The target is an NlpC/P60 domain-containing protein from Flavobacteriaceae.

Target sequence: MKKLAYLLLIIGLVTSCHSAKKAAAKKRIKTPATSTVNKPTTKHPYSVSVGASDMKVVKGRGNPKGERTTTELLRLDKVINEALGYLGTRYKYGGTSSRGMDCSGLVYTSFLSQEVLLERTSYGMSNEGVAVSIKKVLPGDLLFFITGKGKRINHVAMVIEASPTDVKFIHSTTSRGVIISSIHEGYWSSAFKFARRMDL

Starting nanobody (VHH), numbered sequentially like the target: DVQLVESGGGLVQPGGSLRLSCAASGDTFNIYLMGWYRQAPGKQRELVATIFDSGRTNYADSVKGRFTISRDNAKNTVYLQMNSLRPEDTAVYYCNAWKWRSGQGFVGYWGQGTLVTVSS

Co-folded model of the target and the binder:
């Protein structure tokens, strides 16, 4: 009989992230510490075409060379630790707590813990920050996916480890809640579209 | 098919120390991540510390510098050395392990918990 990967190809994952749009009204509930300081102050356009795979690299405030300030690394470590604390949390459409989270809710809540306000939906998040090649992702970078029969970004994950041979990421899934997956899992490699680095 | 057996909880005075242990048994191949979470009465379960099979560690801010997580991969055992204990460290401490399973992906396992009480 078929494996969990077979089960993950079933439509359930698509419908869960698709419903995340209903949570958009909740993105104003925390103190919006959003200020011009937390946004990219300069844009340095930088783009690399990678065949037909749709991987692009756009250099911005978050340098693609992977250099971050000590302060940014400390804040990012706290964002990653917040996300790791939700491992095993069940999936809940529109959720942002240990009682249940959706895919963008995990990412949103983790960044908000460090007063970084992102868009609430995975699609909205996919337009923030700067593009990063999958070959150059670092912990804290976001991975964006189109799962199932979707026509636009409908799933988001956060990188927790990156090496020359693998990228591992944390995300909330409909079938297993908050888990860690690898980009080498066929389902996720096929669904992957691009990565972005958020300004801290 | 992974069983986690915890030990080392108990009552201790503020400023004291305890060492928690958690041994994994059964199908222990490919345990990627082990760690400790805690839950105080009336609060949500929170991360305390984790350690990857590579030895990389992560700590909650509230325990950094006081707690040390370590791991014996040969014995599939994780330890939490807790120093300079405070009353706010009082909680049930849960051992946790995550492994890669063929055909199932990344699967999590939890122990039953051990009570740590820090009381003056």
């Amino acid at each position: 009989m078929k494996k969990l990967a077979y089960l993950l190809l079933i439509i359930g994952l698509v419908t869960s992230c698709h419903s995340a749009k209903k949570a958009a009204a909740k993105k104003r509930i925390k103190t919006p510490a959003t200020s011009t300081v937390n946004k990219p102050t300069t844009k340095h356009p930088y783009s690399v075409s990678v065949g037909a795979s749709d991987m692009k690299v756009v250099k911005g405030r978050g340098n693609p060379k992977g250099e971050r300030t000590t302060t940014e690394l400390l804040r990012l470590d706290k964002v990653i630790n917040e996300a790791l604390g939700y491992l095993g949390t069940r999936y809940k459409y529109g959720g942002t707590s240990s009682r249940g989270m959706d895919c963008s809710g995990l990412v949103y809540t983790s960044f908000l813990s460090q007063e970084v306000l992102l868009e609430r939906t995975s699609y909205g998040m996919s337009n923030e920050g700067v593009a990063v090649s999958i070959k150059k992702v670092l912990p804290g970078d976001l991975l964006f996916f189109i799962t199932g029969k979707g026509k636009r970004i409908n799933h988001v994950a956060m990188v927790i480890e990156a090496s020359p041979t693998d990228v591992k990421f944390i995300h909330s899934t409909t079938s297993r809640g908050v888990i860690i997956s690898s980009i080498h899992e066929g389902y996720w490699s096929s669904a992957f579209k691009f990565a972005r680095r958020m300004d801290l | 098919d992974v069983q986690l057996v915890e030990s080392g909880g108990g009552l201790v005075q503020p400023g004291g120390s305890l060492r928690l242990s958690c041994a994994a048994s059964g199908d222990t191949f490919n345990i990627y991540l082990m760690g400790w979470y805690r839950q105080a009465p009336g609060k949500q379960r929170e991360l305390v510390a984790t350690i990857f099979d590579s030895g990389r560690t992560n700590y909650a801010d509230s325990v950094k510098g006081r707690f040390t997580i370590s791991r014996d991969n040969a014995k599939n055992t994780v330890y939490l050395q807790m120093n300079s204990l405070r009353p706010e460290d009082t909680a049930v401490y849960y051992c946790n392990a995550w492994k890669w399973r063929s055909g199932q992906g990344f699967v999590g396992y939890w122990g039953q918990g051990t009570l740590v009480t820090v009381s003056s």

All structures and binding effects here are model predictions, and experiments might show otherwise.

The first round makes Y32F+N58R, and the variant is predicted to associate with the target more readily than the starting design, so it becomes the current lead. In CDR2, N58 only rests against target N81 and L84, whereas the longer, positive R58 forms a salt bridge with target D77 and hydrogen bonds to that residue's backbone and to N81. In CDR1, F32 gives up tyrosine's hydrogen bond to target E161 but lies against I160, E161, K168 and I180. Either change could account for the gain.

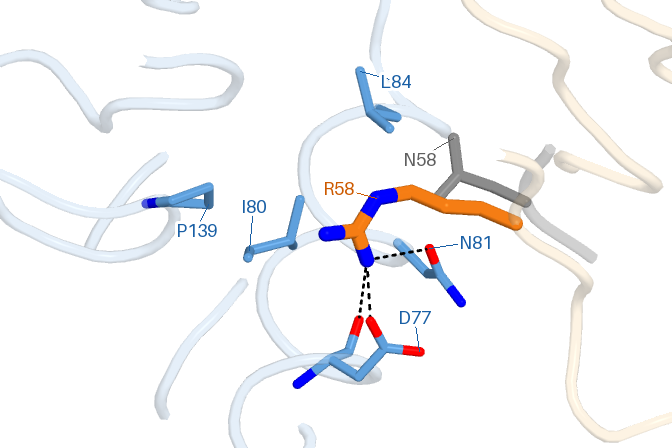
N58R beside target D77, I80, N81 and L84, with the old side chain gray, the new one orange and target residues blue. In every panel, a dashed line is a polar contact in that particular model; the text follows the consensus of the predictions, so the two can differ.

Round two makes R58F+S102E+F106Y. Of the current lead and this variant, the better predicted binder is the variant, which takes its place. F58 trades the salt bridge for packing along target D77, I80, N81 and L84, suggesting that this partly hydrophobic helix face accepts a flat ring. In CDR3, Y106 keeps the phenylalanine's contacts with target K168, I180 and S181 and its backbone hydrogen bond to R176. Position 102 makes no lasting contact before or after.

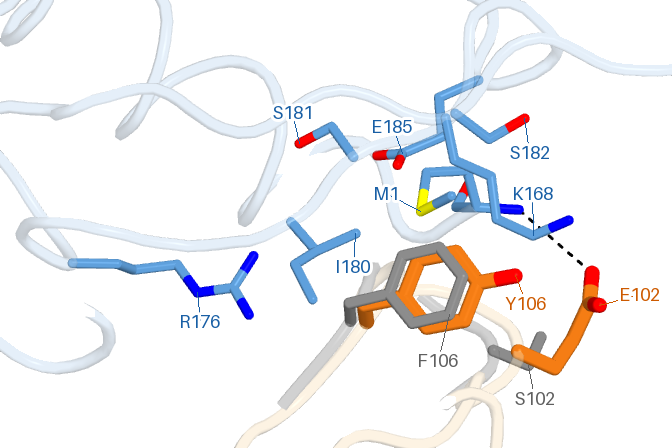
F106Y and S102E with target K168, R176, I180 and S181.

Round three makes E102K+Y106R. According to the prediction, the variant binds far worse than the current lead, and it is dropped. The model cannot place it reliably. Both mutations add positive charge, and R106 replaces a ring lying near the target's positive K168 and R176, so repulsion and lost packing are plausible causes.

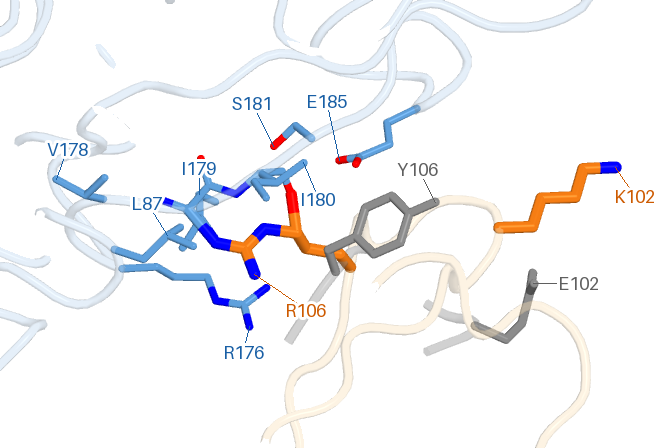
Y106R and E102K with target R176, I179, I180 and S181.

Round four's variant, W100R+G105Y, is predicted to associate much less readily than the current lead, which stays. In the lead, CDR3 residue W100 lies against target E185, and G105 only grazes it. Arginine might in principle pair with that glutamate, but no dependable binding mode emerges. Losing the indole or the glycine's flexibility may disturb the loop.

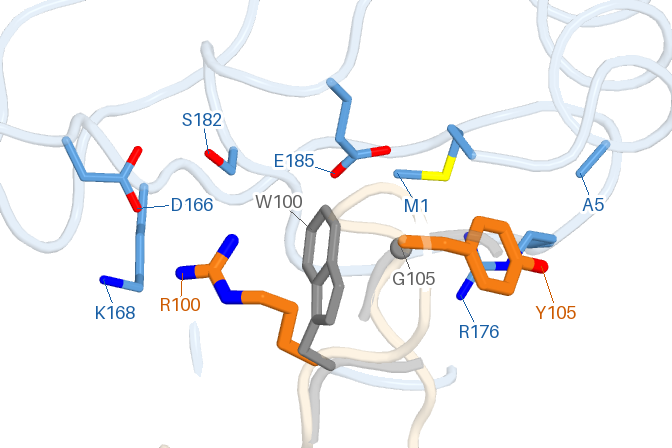
G105Y and W100R, laid onto the earlier design's pose, with target K168, R176 and E185.

Round five makes Q104H+G105K+Y106D, and of the two designs the current lead remains by far the better predicted binder. The variant's position on the target is uncertain. In the lead, Q104 and Y106 both hydrogen bond to target R176 through their backbones, which these mutations could upset by reshaping the loop. A short, charged aspartate is also a poor chemical match for target I180.

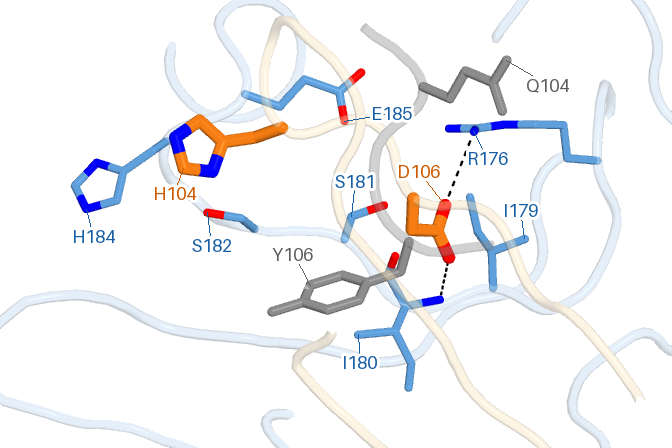
Y106D and Q104H with target R176, I180, S181 and E185.

Round six makes F58L+W100A+Y106W. The prediction has this variant binding far worse than the current lead, and it is set aside. The nanobody shifts on the target. L58 no longer reaches target L84, and A100 loses the contact with E185, while W106 keeps the tyrosine's partners. Trimming two aromatic side chains may cost more than a larger ring at 106 can repay.

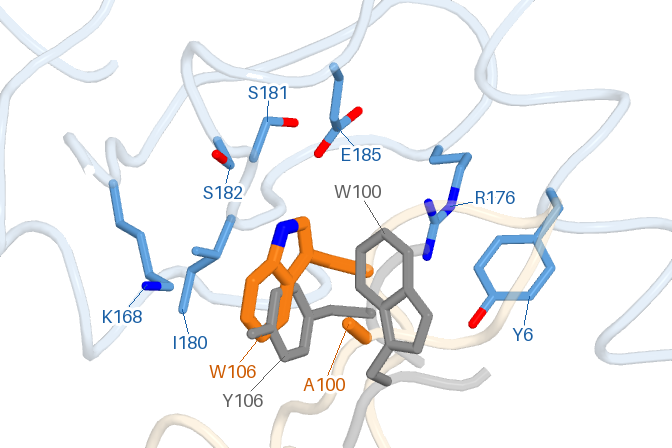
Y106W and W100A with target K168, I180, S181 and E185.

In round seven, E102K+Q104N+Y106H is expected to associate far less readily than the current lead and is not kept. No convincing complex is modelled. Histidine offers target I180 a smaller, more polar ring than tyrosine does, and asparagine alters a residue whose backbone holds target R176. E102K is shared with round three, however, so the charge reversal may also contribute.

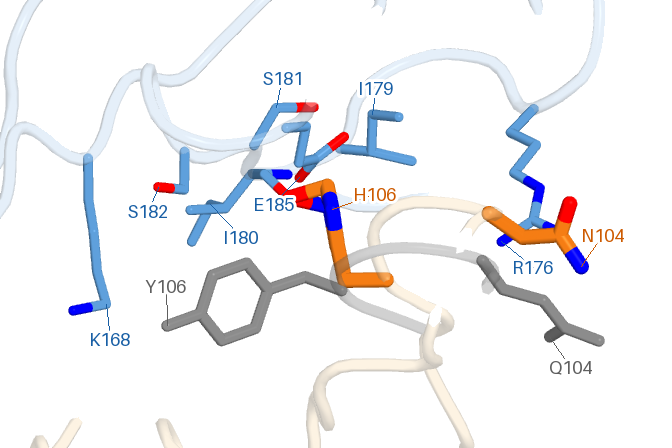
Y106H and Q104N with target K168, R176, I180 and S181.

Round eight makes L33Y+R56N+Y59R. Between this variant and the current lead, the prediction strongly favors the lead, which is retained. The variant has no well-defined placement. N56 cannot reproduce the CDR2 arginine's salt bridge with target D77, and Y33 may crowd the spot where the CDR1 leucine meets target I180. Y59 binds target N81 through its backbone, so the effect of replacing it is harder to read.

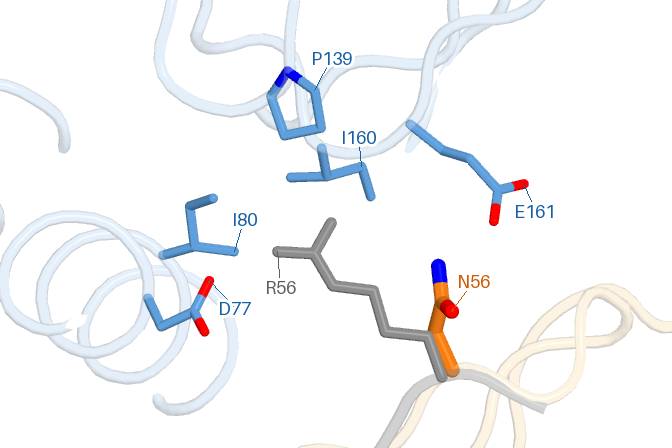
R56N, laid onto the earlier design's pose, with target D77, P139 and E161.

Round nine makes F32I+R56G+G103L, which by the model's account binds far worse than the current lead and is discarded. Its pose is unresolved. Glycine removes the side chain with which R56 reaches target D77 and P139, and isoleucine replaces a ring spanning target I160, E161, K168 and I180. G103 has no stable contact, though leucine could restrict CDR3.

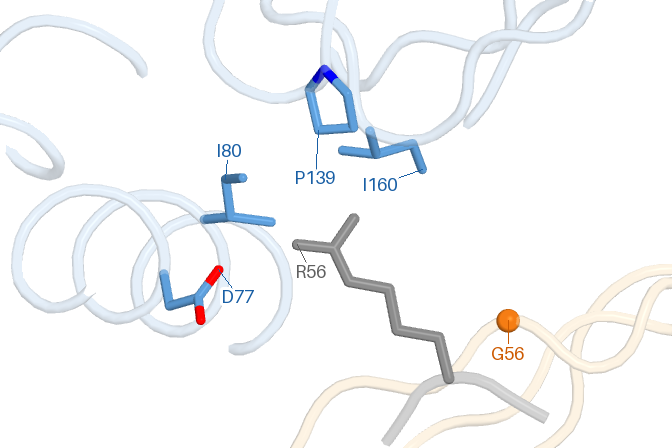
R56G with target D77, I80, P139 and I160.

The variant of round ten, F32K+L33Q+F58Y, is predicted to associate much less readily, leaving the current lead in place. It cannot be positioned with confidence. Two hydrophobic residues that cover target I180 become polar, and K32 would bring a positive charge near target K168. Y58 adds a hydroxyl to the ring that sits on the target helix, with an effect that cannot be separated from the others.

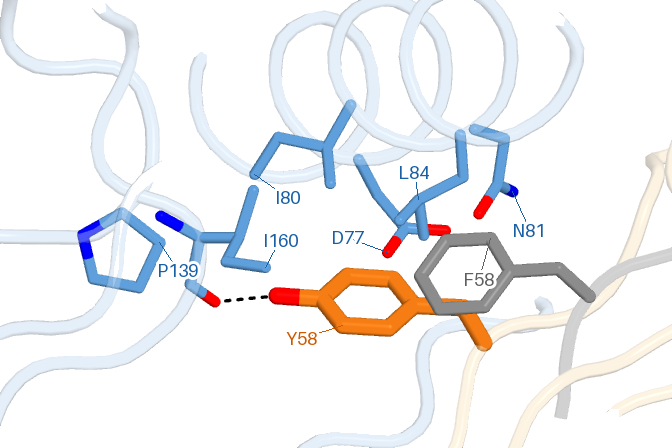
F58Y with target D77, I80, N81 and L84.

Round eleven makes S54Y+F58H+Q104N. Of the pair, the much stronger predicted binder is the current lead, and it stands. In CDR2, Y54 merely leans on target E161, where serine makes a hydrogen bond. H58 gains a hydrogen bond to target N81 but leaves D77 and I80, and N104 loses the backbone bond to R176. The binder's F32 also parts from target I160 and E161, perhaps displaced by the bulkier Y54.

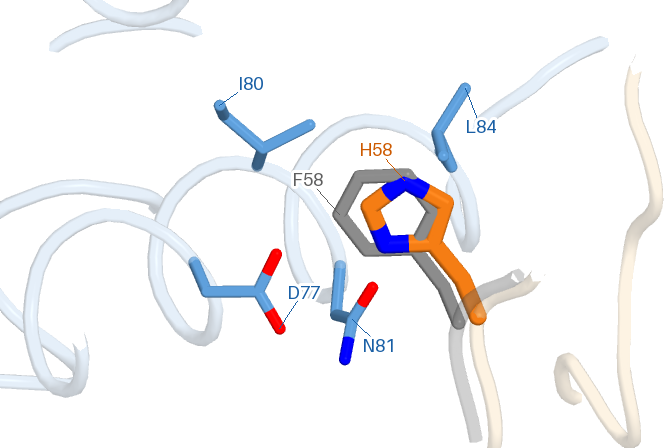
F58H with target D77, I80, N81 and L84.

Round twelve makes F32Y+F58H+Y106F. According to the prediction, this variant binds better than the current lead, and it is carried forward. The pose shifts, and H58 hydrogen bonds to target D77 and N81 while packing against I80, N81 and L84. A polar ring plausibly suits this mixed surface, and histidine alone seems unlikely to explain round eleven. Y32 restores the hydrogen bond to target E161, and F106 keeps the tyrosine's contacts. Framework K64 gains a salt bridge with target D77, although binder L47, T50 and F52 withdraw from target L84.

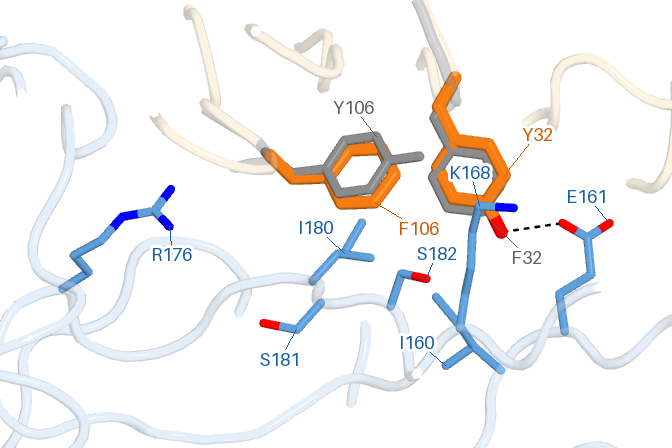
Y106F and F32Y, with the old binder laid onto the new pose, beside target E161, K168, I180 and S181.

In round thirteen, H58Y+G103T+G108K is predicted to associate far less readily than the current lead and is rejected. The model finds no trustworthy pose. Tyrosine may be too long to reproduce histidine's hydrogen bonds to target D77 and N81. Neither CDR3 glycine makes a steady contact, but both may permit backbone angles that the loop needs.

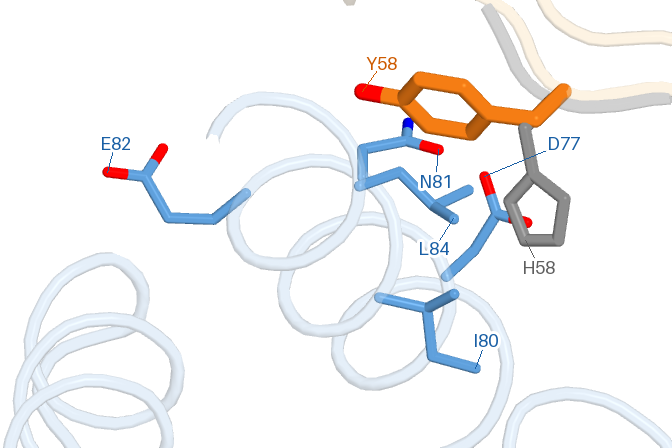
H58Y, laid onto the earlier design's pose, with target D77, I80, N81 and L84.

Round fourteen makes R56W+W98V+F106L, and the current lead stays, being the better predicted binder of the two by a wide margin. In a shifted pose, W56 loses arginine's hydrogen bond to the backbone of target I160. In CDR3, W98 covers target L87, I179 and I180, whereas V98 scarcely reaches L87. L106 keeps the phenylalanine's partners, so the contacts point more toward positions 56 and 98.

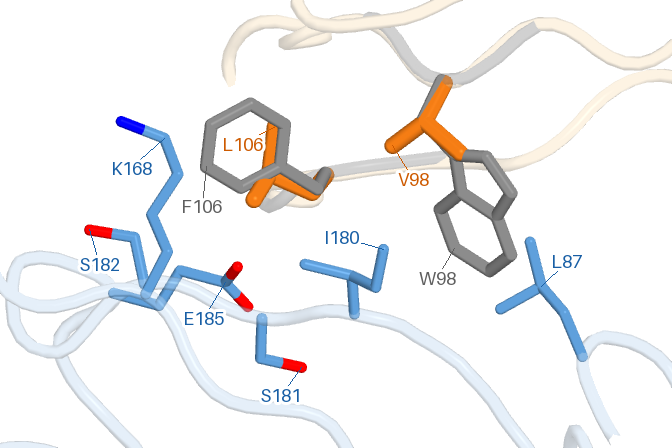
F106L and W98V, with the old binder laid onto the new pose, beside target L87, K168, I180 and S181.

Round fifteen makes L33I+G108N+Y109T. As modelled, it binds far worse than the current lead and goes no further. It has no reliable pose, which the contacts do not explain: L33 only brushes target L84, L87 and I180, and G108 and Y109 have no consistent target partner. An indirect effect on loop shape is possible.

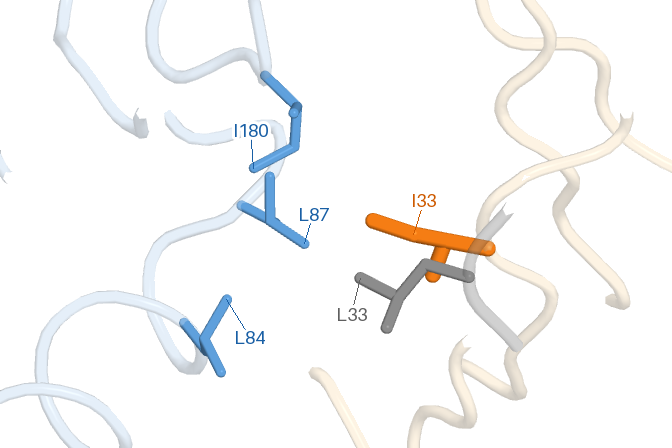
L33I with target L84, L87 and I180.

Round sixteen's H58V+G108Q is expected to associate much less readily than the current lead, which is kept. Valine retains only the contact with target L84, losing the hydrogen bonds to D77 and N81, and Q108 makes just a glancing contact with target R176. The pose shifts, and the hydrogen bond from framework Y37 moves from the backbone of target L84 to that of L87. Valine is probably too short to span this helix face.

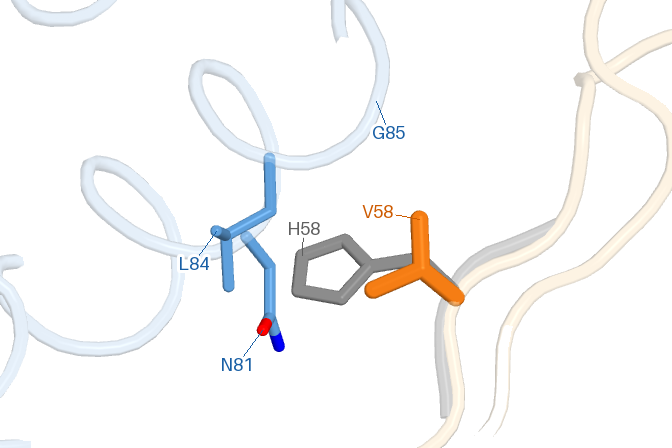
H58V, with the old binder laid onto the new pose, beside target N81, L84 and G85.

Round seventeen makes Y32H+S54I+Y109N. Of this variant and the current lead, the lead is by far the better predicted binder and is retained. The variant's binding mode is uncertain. Both Y32 and S54 hydrogen bond to target E161 in the lead; isoleucine cannot do so with its side chain, and the shorter histidine may not reach. Y109 has no regular contact to lose.

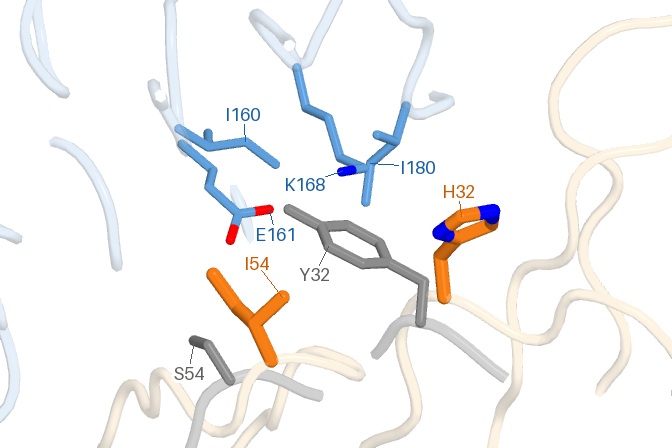
Y32H and S54I with target I160, E161, K168 and I180.

The best design overall comes from round twelve. It is predicted to bind far better than the start, with a confidently modelled interface, yet differs from it only by N58H+S102E, since positions 32 and 106 have reverted. H58 makes the visible new contacts, but no variant isolates it from E102.

Final sequence: DVQLVESGGGLVQPGGSLRLSCAASGDTFNIYLMGWYRQAPGKQRELVATIFDSGRTHYADSVKGRFTISRDNAKNTVYLQMNSLRPEDTAVYYCNAWKWREGQGFVGYWGQGTLVTVSS

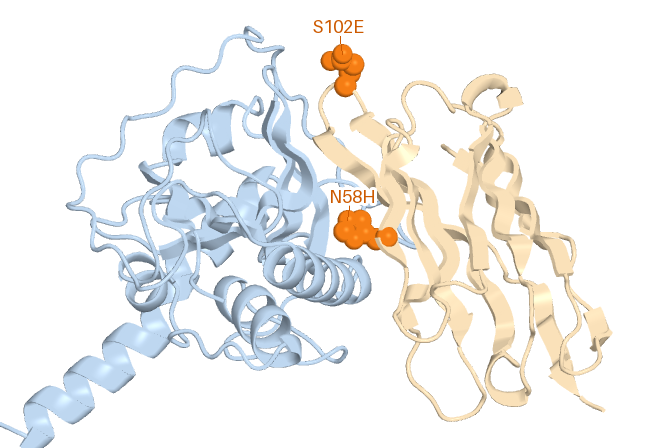
The whole final complex, with the target pale blue, the binder pale orange and side chains that differ from the start as orange spheres.

The predictions favor a binder that holds both the target's helix around D77 to L84 and its strands around E161 and I180. On the helix, they favor histidine at binder position 58, combining packing with hydrogen bonds to target D77 and N81, although phenylalanine and arginine also appear in improved designs. Binder D61 and K64 pair with target K78 and D77, while Y37 and Y59 add hydrogen bonds. On the strands, they favor tyrosine or phenylalanine at 32 and 106 over target K168 and I180, tryptophan at 98 against L87, I179 and I180, and tryptophan at 100 against E185. A small hydrogen bond donor at 54 serves target E161, and arginine at 56 reaches the backbone of I160.

The predictions disfavor charged residues at binder positions 32 and 106, aliphatic side chains or tyrosine at 58, and replacing R56, either CDR3 tryptophan or the CDR3 glycines. Because every round combines mutations, these preferences remain inferences about individual positions.